Nanobody variants against a NifU-like protein

The target, a NifU-like protein from Coxiellaceae (possibly one domain of it): MNYSKEVLDCFFSVRHSGVLMREHSQIKRGEIGTRDQGYVCKLHVRYELDEIKEAKFQAYGSVLAISACEYVCRWLENKTFKDAKKLTAIHICEKLNLSACETYVALIIERLCKKTLKD

The starting nanobody: EVQLVESGGGLVQAGGSLRLSCAASGSISEIYLQRWYRQAPGKQRELVASILSNGETLYVDSVKGRFTISRDNAENTLYLQMNSLKPEDTAVYYCWDHRWSDNGPDYWGQGTQVTVSS

Computed backbone of the complex, before any changes:
Amino acid sequence: MNYSKEVLDCFFSVRHSGVLMREHSQIKRGEIGTRDQGYVCKLHVRYELDEIKEAKFQAYGSVLAISACEYVCRWLENKTFKDAKKLTAIHICEKLNLSACETYVALIIERLCKKTLKD
Amino acid sequence: EVQLVESGGGLVQAGGSLRLSCAASGSISEIYLQRWYRQAPGKQRELVASILSNGETLYVDSVKGRFTISRDNAENTLYLQMNSLKPEDTAVYYCWDHRWSDNGPDYWGQGTQVTVSS
């Protein structure tokens, strides 16, 4: 399996794996996937006013799922909700240099992010 | 309570082989990602190899083709087969896993020393 340099950088240098503690007052959480589908991904964001200050994820599944979650967490930090909601699967595909057969993961993680940020 | 216990380290000549083991307690169904890390003297701890719950494996370039990560679910044991060892592989090797939990902690073993002589 030949992953892009960008995918491998995220997979080998995971910095955002984990959970955000409940004592933080403003945390949004989302989850997507099931074990039967072969992946489960959670995204937690802590925010102040309208700005994301910290993002964490937990991911069960493929290298691609973990790498995409890590990338999105890196990208979300210091974004406003308005800007964060602009994330698209195309953005994820371009930044991770995903091949055509890998684009499905970008769609999954885009949906996860939108679920997490929904009011 | 989860405990990870490494074994199988030792002294070996360059070109030789070792097989490291990491015995894990707790339910393996909660384990989503397992890795071996190593820390050479005077260096930061670095990733060596990963194995995912679906069995997929990845290696850093410096060990590709020489090391093999594997696991035995019946014995709750993670392995690192190290072949064609080089002096630069000398390090303390740590197993690590990440489990699905609301508290989300990762777990580390105590480490096992591998020394490769010239």
């Amino acid at each position: 399996m030949n992953y892009s340099k960008e995918v491998l950088d995220c997979f080998f240098s995971v910095r955002h794996s984990g959970v955000l503690m409940r004592e933080h007052s403003q945390i949004k959480r989302g989850e997507i996937g099931t074990r039967d589908q072969g992946y489960v991904c959670k995204l937690h964001v802590r925010y102040e006013l309208d700005e994301i200050k910290e993002a964490k994820f937990q991911a069960y599944g493929s290298v691609l799922a973990i790498s995409a979650c890590e990338y999105v967490c890196r990208w979300l930090e210091n974004k406003t909700f308005k800007d964060a909601k602009k994330l698209t699967a195309i953005h994820i595909c371009e930044k991770l240099n995903l091949s055509a057969c890998e684009t499905y993961v970008a769609l999954i993680i885009e949906r996860l992010c939108k679920k997490t940020l929904k009011d | 309570e989860v405990q990870l216990v490494e074994s199988g380290g030792g002294l070996v000549q360059a070109g030789g082989s070792l097989r490291l083991s990491c015995a894990a307690s707790g339910s393996i169904s909660e384990i989503y990602l397992q890795r071996w890390y190593r820390q050479a003297p005077g260096k930061q701890r670095e990733l060596v190899a990963s194995i995912l719950s679906n069995g997929e494996t990845l290696y850093v370039d410096s060990v590709k083709g020489r090391f093999t990560i594997s696991r035995d679910n019946a014995e709750n044991t993670l392995y690192l087969q190290m072949n064609s060892l080089k002096p630069e592989d000398t390090a303390v090797y740590y197993c690590w896993d990440h489990r699905w939990s609301d508290n989300g902690p990762d777990y580390w073993g105590q480490g096992t020393q591998v020394t490769v002589s010239s």

The site combines helical target residues, including Phe11, Phe12 and Val63, with strand residues such as Val40, Lys42, Gln58 and Tyr60 and nearby loops. The nanobody meets it with all three binding loops, CDR1 to CDR3, and framework Leu47. Numbering is sequential along each chain, not by an antibody scheme. All structures and binding outcomes here are computed predictions, and none comes from an assay. Each variant is made from, and compared with, the current lead, initially the starting nanobody.

Q: Binder Asp102, in CDR3, only grazes target Val19. Is the predicted effect of D102R on affinity enhancing, neutral or detrimental?

A: Detrimental, by prediction. The variant has no reliable placement on the target. The edit turns a negative charge positive near target Lys42, so repulsion is a possible cause.

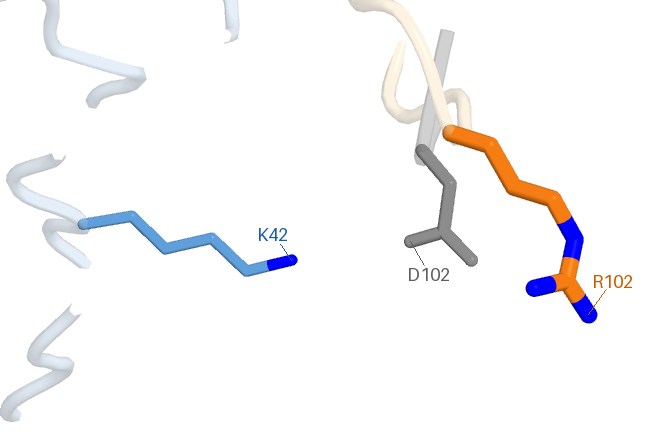
D102R near target Lys42, laid onto the earlier design's pose, with the old side chain gray, the new one orange and target residues blue. Throughout, dashed lines are the polar contacts of just the one model drawn; the text counts only contacts that most of the models share.

Q: Binder Ser53, in CDR2, rests against target Tyr60. How does S53D change predicted affinity?

A: It probably lowers it, and the binding mode becomes uncertain. A carboxylate is costly to shield from water and may suit an aromatic neighbor less well than a small, neutral serine does.

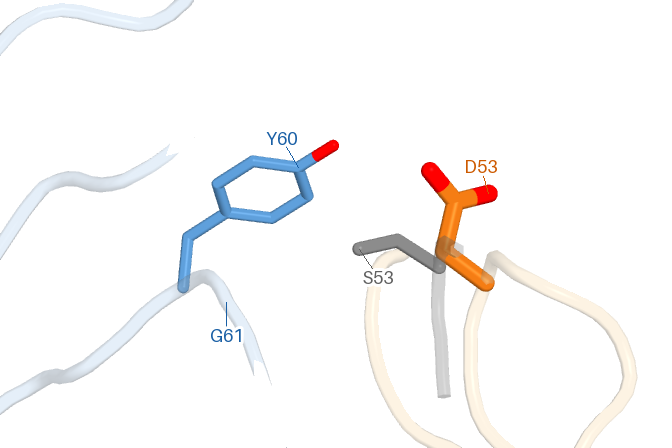
S53D beside target Tyr60 and Gly61.

Q: Binder Ser101, in CDR3, hydrogen-bonds through its backbone to target Gln58. What is the predicted binding outcome of S101Q?

A: A reduction, with no dependable pose. Glutamine could in principle keep a backbone bond, so the known contact does not explain the loss.

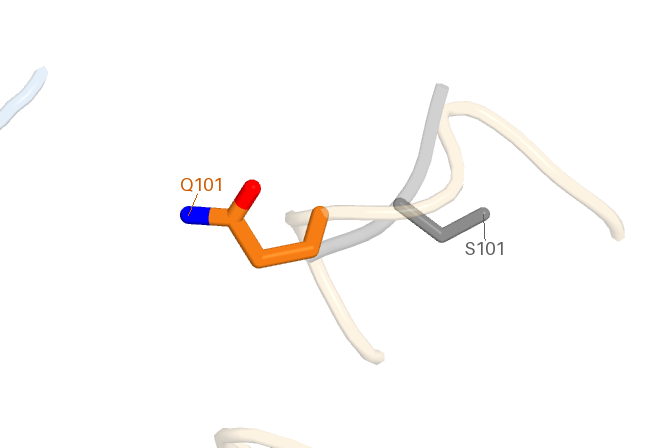
S101Q laid onto the earlier design's pose, with no target residue close enough to draw.

Q: Binder Leu52, in CDR2, lies against target Phe11, Ser62 and Val63. Is L52F likely to make the binder stickier?

A: No, likely far less sticky. No convincing complex emerges. The patch is largely nonpolar, but a rigid ring may need more room than it offers.

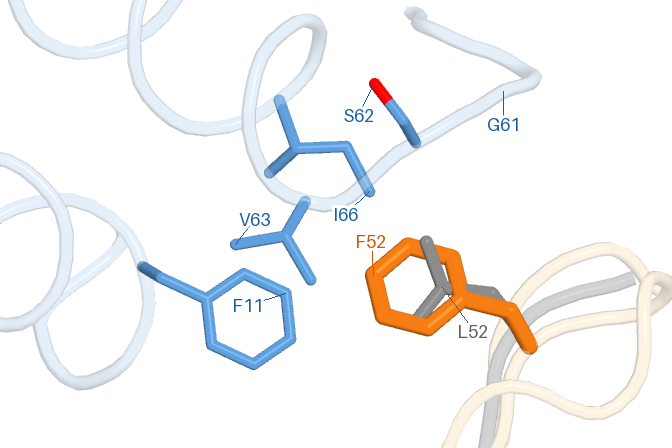
L52F among target Phe11, Ser62, Val63 and Ile66.

Q: Binder Glu56, in CDR2, hydrogen-bonds to target Tyr3 and packs against Tyr3 and Val63. In which direction is E56F predicted to shift affinity?

A: Downward; affinity likely drops sharply, and the pose is left in doubt. Phenylalanine cannot replace the carboxylate's hydrogen bond, which may matter more than added nonpolar surface.

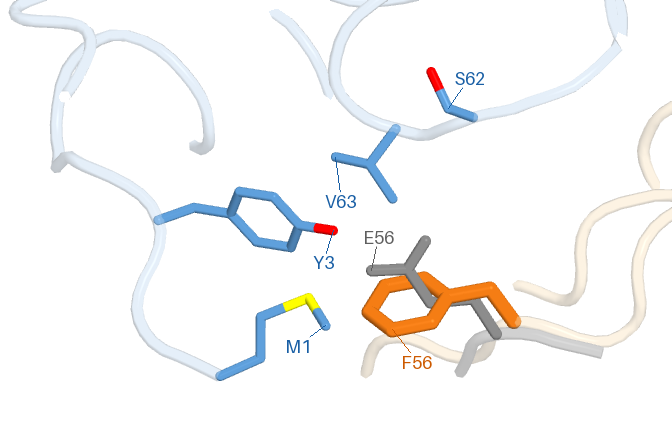
E56F near target Tyr3, Ser62 and Val63.

Q: Binder His98, in CDR3, brushes target Ser17 and Gln58. How would you classify the predicted effect of H98L on affinity?

A: Neutral in the model, so the edit is not kept. Leu98 packs against Ser17, and binder Tyr32 gains a hydrogen bond to the backbone of target Ala59, but binder Leu58 loses its packing with target Tyr3 and Val63. These changes may cancel.

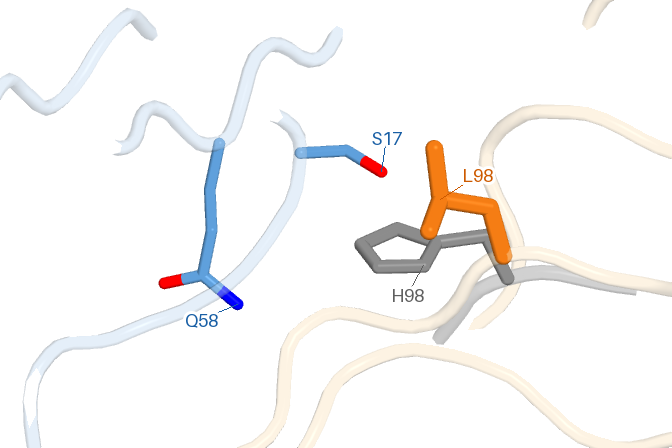
H98L beside target Ser17 and Gln58.

Q: Binder Glu56 still has its hydrogen bond to target Tyr3 and its packing with Tyr3 and Val63. How does E56I change predicted affinity?

A: It probably lowers it greatly, again without a trustworthy pose. Aromatic and branched nonpolar replacements fare alike, suggesting that the polar end of glutamate is what matters.

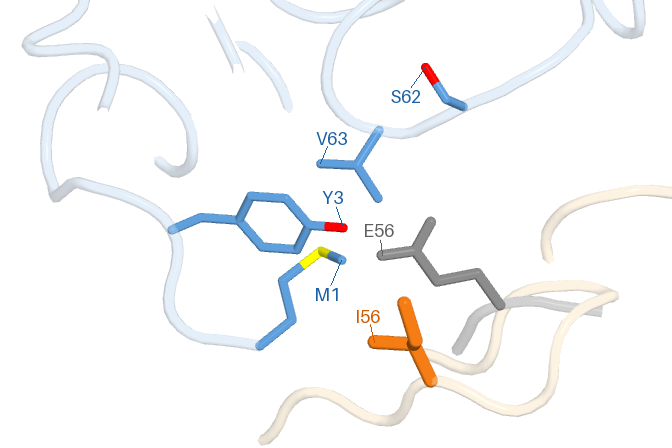
E56I near target Tyr3, Ser62 and Val63.

Q: Binder Trp100, in CDR3, lies across target Val40, Lys42, Gln58 and Ala59. What binding outcome is expected for W100F?

A: No meaningful shift is predicted, and tryptophan stays. Phe100 keeps the contacts with Val40, Lys42 and Gln58, giving up Ala59. A smaller ring apparently covers enough of this strand surface.

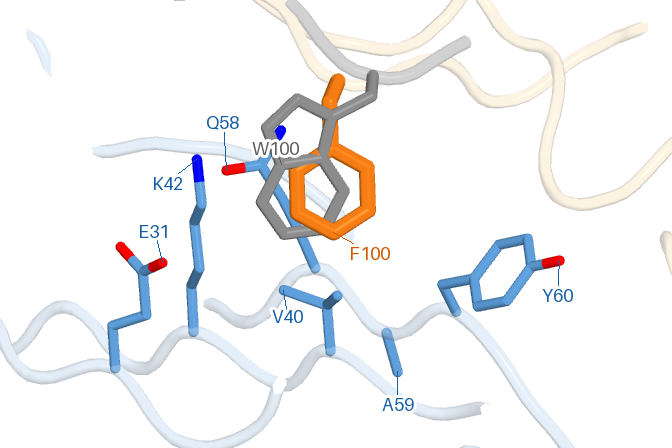
W100F against target Val40, Lys42, Gln58 and Ala59.

Q: Binder Leu52 in the current lead touches target Phe11, Ser62 and Val63. Is L52W likely to make the binder stickier?

A: No, likely much less sticky. The variant cannot be placed with confidence. Together with L52F, this suggests a space too tight for aromatic side chains.

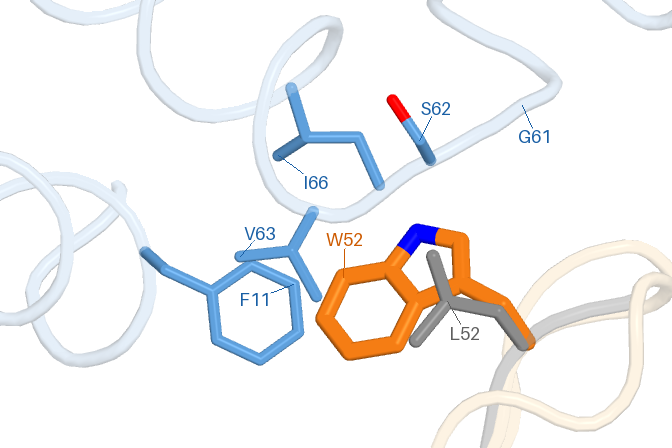
L52W laid onto the earlier design's pose, among target Phe11, Ser62, Val63 and Ile66.

Q: Binder Asn103, in CDR3, makes no lasting contact with the target. Which way is N103F predicted to move affinity?

A: Downward; affinity likely drops, and no clear binding mode remains. The contacts offer no explanation, though a bulky ring might disturb the loop.

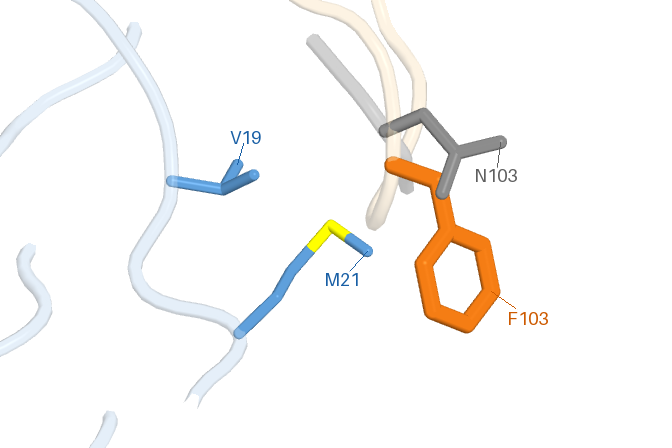
N103F near target Val19 and Met21.

Q: Binder Gly104, in CDR3, makes only glancing contact with target Val19. Is the predicted effect of G104K enhancing, neutral or detrimental?

A: Enhancing, by prediction, and this variant becomes the current lead. Lys104 itself has no persistent target contact. Instead, binder Asp102 gains a salt bridge with target Lys42, and binder Tyr32 a hydrogen bond to the backbone of target Ala59. Replacing a flexible glycine may settle the loop in a useful shape.

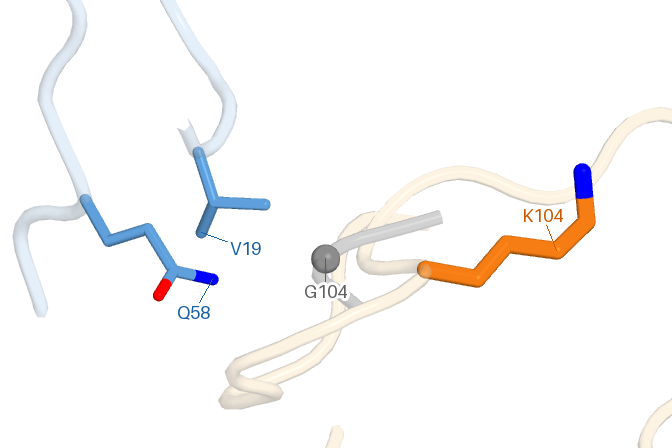
G104K near target Val19 and Gln58.

Q: Binder Leu52 sits against target Phe11, Ser62 and Val63. How does L52V change predicted affinity?

A: It probably raises it, and the edit joins G104K in the current lead. Val52 keeps Phe11 and Ser62 and trades Val63 for Ile66. Binder Ser53 and Asn54 gain hydrogen bonds to the backbone of target Gly61, although binder Tyr32 loses its bond to Ala59. A shorter side chain may let CDR2 sit closer, consistent with the predicted losses from aromatic rings.

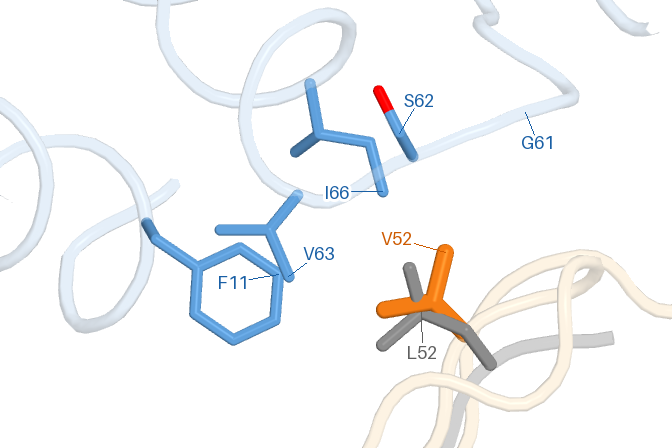
L52V among target Phe11, Gly61, Ser62, Val63 and Ile66.

Q: In the current lead, binder Asn103 now rests on target Met21. What is the predicted binding outcome of N103D?

A: No meaningful shift, so the edit is dropped. Asp103 leaves Met21 and just grazes target Val19, while the backbone of binder Ser101 gains a hydrogen bond to target Gln58. The Met21 contact seems to contribute little.

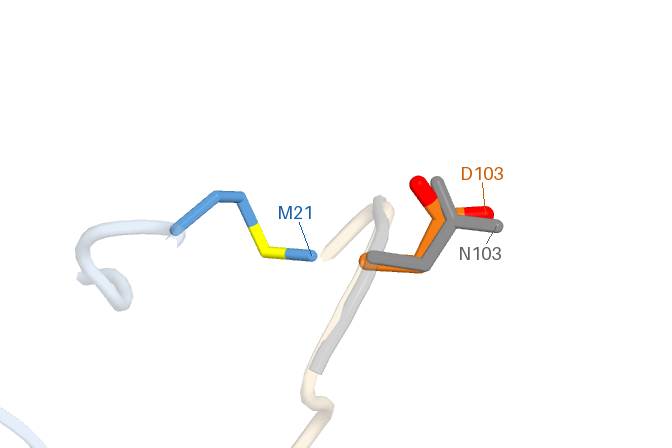
N103D near target Met21.

Q: Binder Leu33, in CDR1, packs against target Phe11. Is L33I likely to make the binder stickier?

A: No, likely less sticky. Ile33 keeps Phe11 and reaches target Ile66, and binder Arg35 and Val52 also gain packing. However, binder Tyr32 comes away from target Gln58 and Tyr60, and binder Asn54 loses a hydrogen bond to target Gly61. Branching nearer the backbone may displace these neighbors.

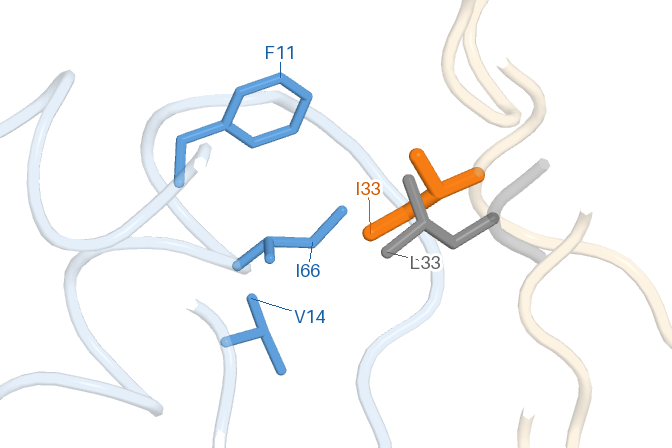
L33I near target Phe11, Val14 and Ile66.

Q: Binder Asn103 still touches target Met21. Predict the direction in which N103L shifts affinity.

A: Neither direction; affinity is likely unchanged, and asparagine stays. Leu103 finds no stable partner on the target. This position appears peripheral, tolerating side chains near asparagine's size, though phenylalanine was predicted to hurt in the starting design.

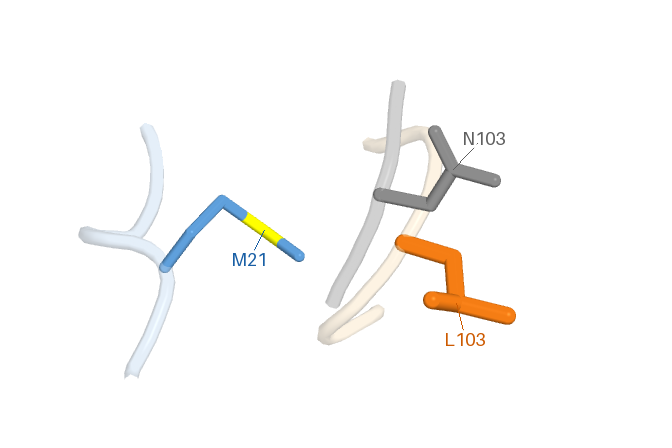
N103L near target Met21.

Q: Binder His98 now hydrogen-bonds to target Ser17 and packs against it. How would you classify the predicted effect of H98A on affinity?

A: Strongly enhancing in the model, making this variant the current lead. Ala98 hardly reaches Ser17, but binder Leu33 gains target Ile66, and binder Trp100 gains target Glu31 and Cys41 while losing Ala59. Removing bulk may let the neighboring residues seat better, which would also explain why the larger leucine brought no predicted gain earlier.

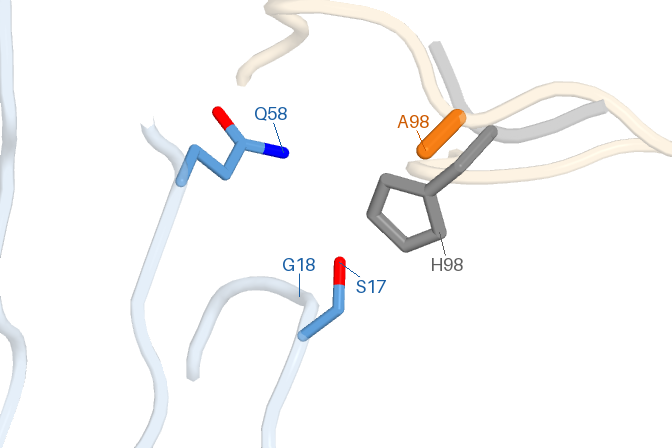
H98A beside target Ser17, Gly18 and Gln58.

Q: Binder Leu33 now lies against both target Phe11 and Ile66. How does L33N change predicted affinity?

A: It probably lowers it. Asn33 keeps Ile66 but loses Phe11, and binder Trp100 loses target Glu31, despite added packing by binder Val52 and Leu58. A polar amide seems a poor match for this nonpolar patch, and the L33I result suggests that leucine's shape matters too.

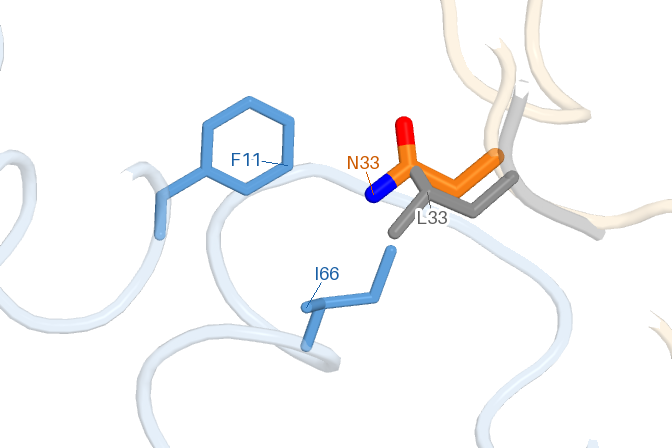
L33N beside target Phe11 and Ile66.

Q: Binder Arg35, in CDR1, hydrogen-bonds to the backbone of target Phe11. What is the predicted binding outcome of R35E?

A: A large reduction. Glu35 holds no regular target contact. Binder Glu30 loses its salt bridge with the target's own Arg35, binder Leu33 loses Ile66, and binder Trp100 loses Glu31; new contacts by binder Leu58 and Trp100 do not compensate. Arginine probably donates its hydrogen bond to a backbone carbonyl, which a carboxylate cannot do.

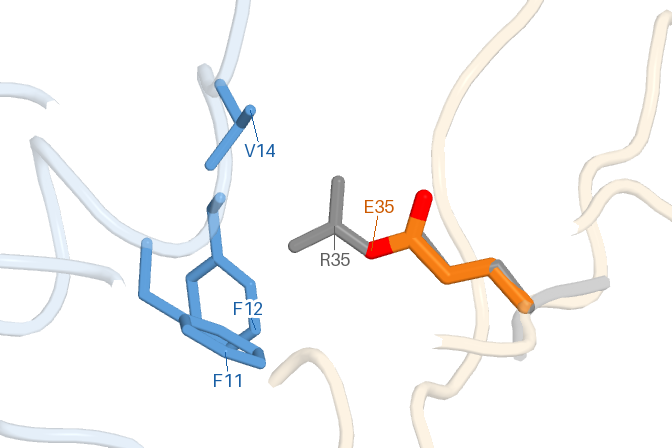
R35E near target Phe11, Phe12 and Val14.

The best design overall carries G104K, L52V and H98A. It is predicted to bind far better than the starting nanobody, with a confidently modelled interface.

Its sequence: EVQLVESGGGLVQAGGSLRLSCAASGSISEIYLQRWYRQAPGKQRELVASIVSNGETLYVDSVKGRFTISRDNAENTLYLQMNSLKPEDTAVYYCWDARWSDNKPDYWGQGTQVTVSS

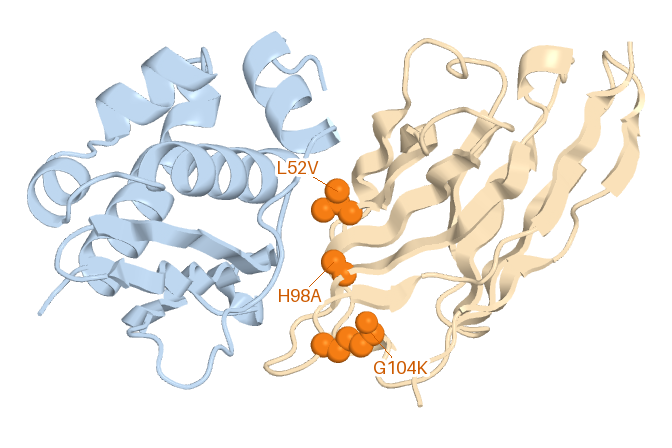
The whole final complex, with the target pale blue, the binder pale orange and side chains that differ from the start as orange spheres.

The predictions favor a binder that covers the target's nonpolar helical patch of Phe11, Phe12, Val63 and Ile66 with aliphatic side chains: leucine at binder position 33 and compact valine at 52, alongside the untested Leu47 and Leu58. On the strand surface around target Val40, Lys42 and Gln58, either tryptophan or phenylalanine serves at binder position 100.

They also favor keeping the polar anchors: binder Arg35 for the backbone of target Phe11, Glu56 for target Tyr3, and Asp102 for target Lys42. Small residues suit binder positions 53, 98 and 101, with alanine at 98 giving the largest predicted gain. Lysine at 104 appears to help indirectly, and position 103 offers little.

The changes to avoid, on these predictions, are aromatic rings at binder positions 52 and 103, nonpolar replacements at 56, charge reversal at 35 or 102, aspartate at 53, glutamine at 101, and isoleucine or asparagine at 33.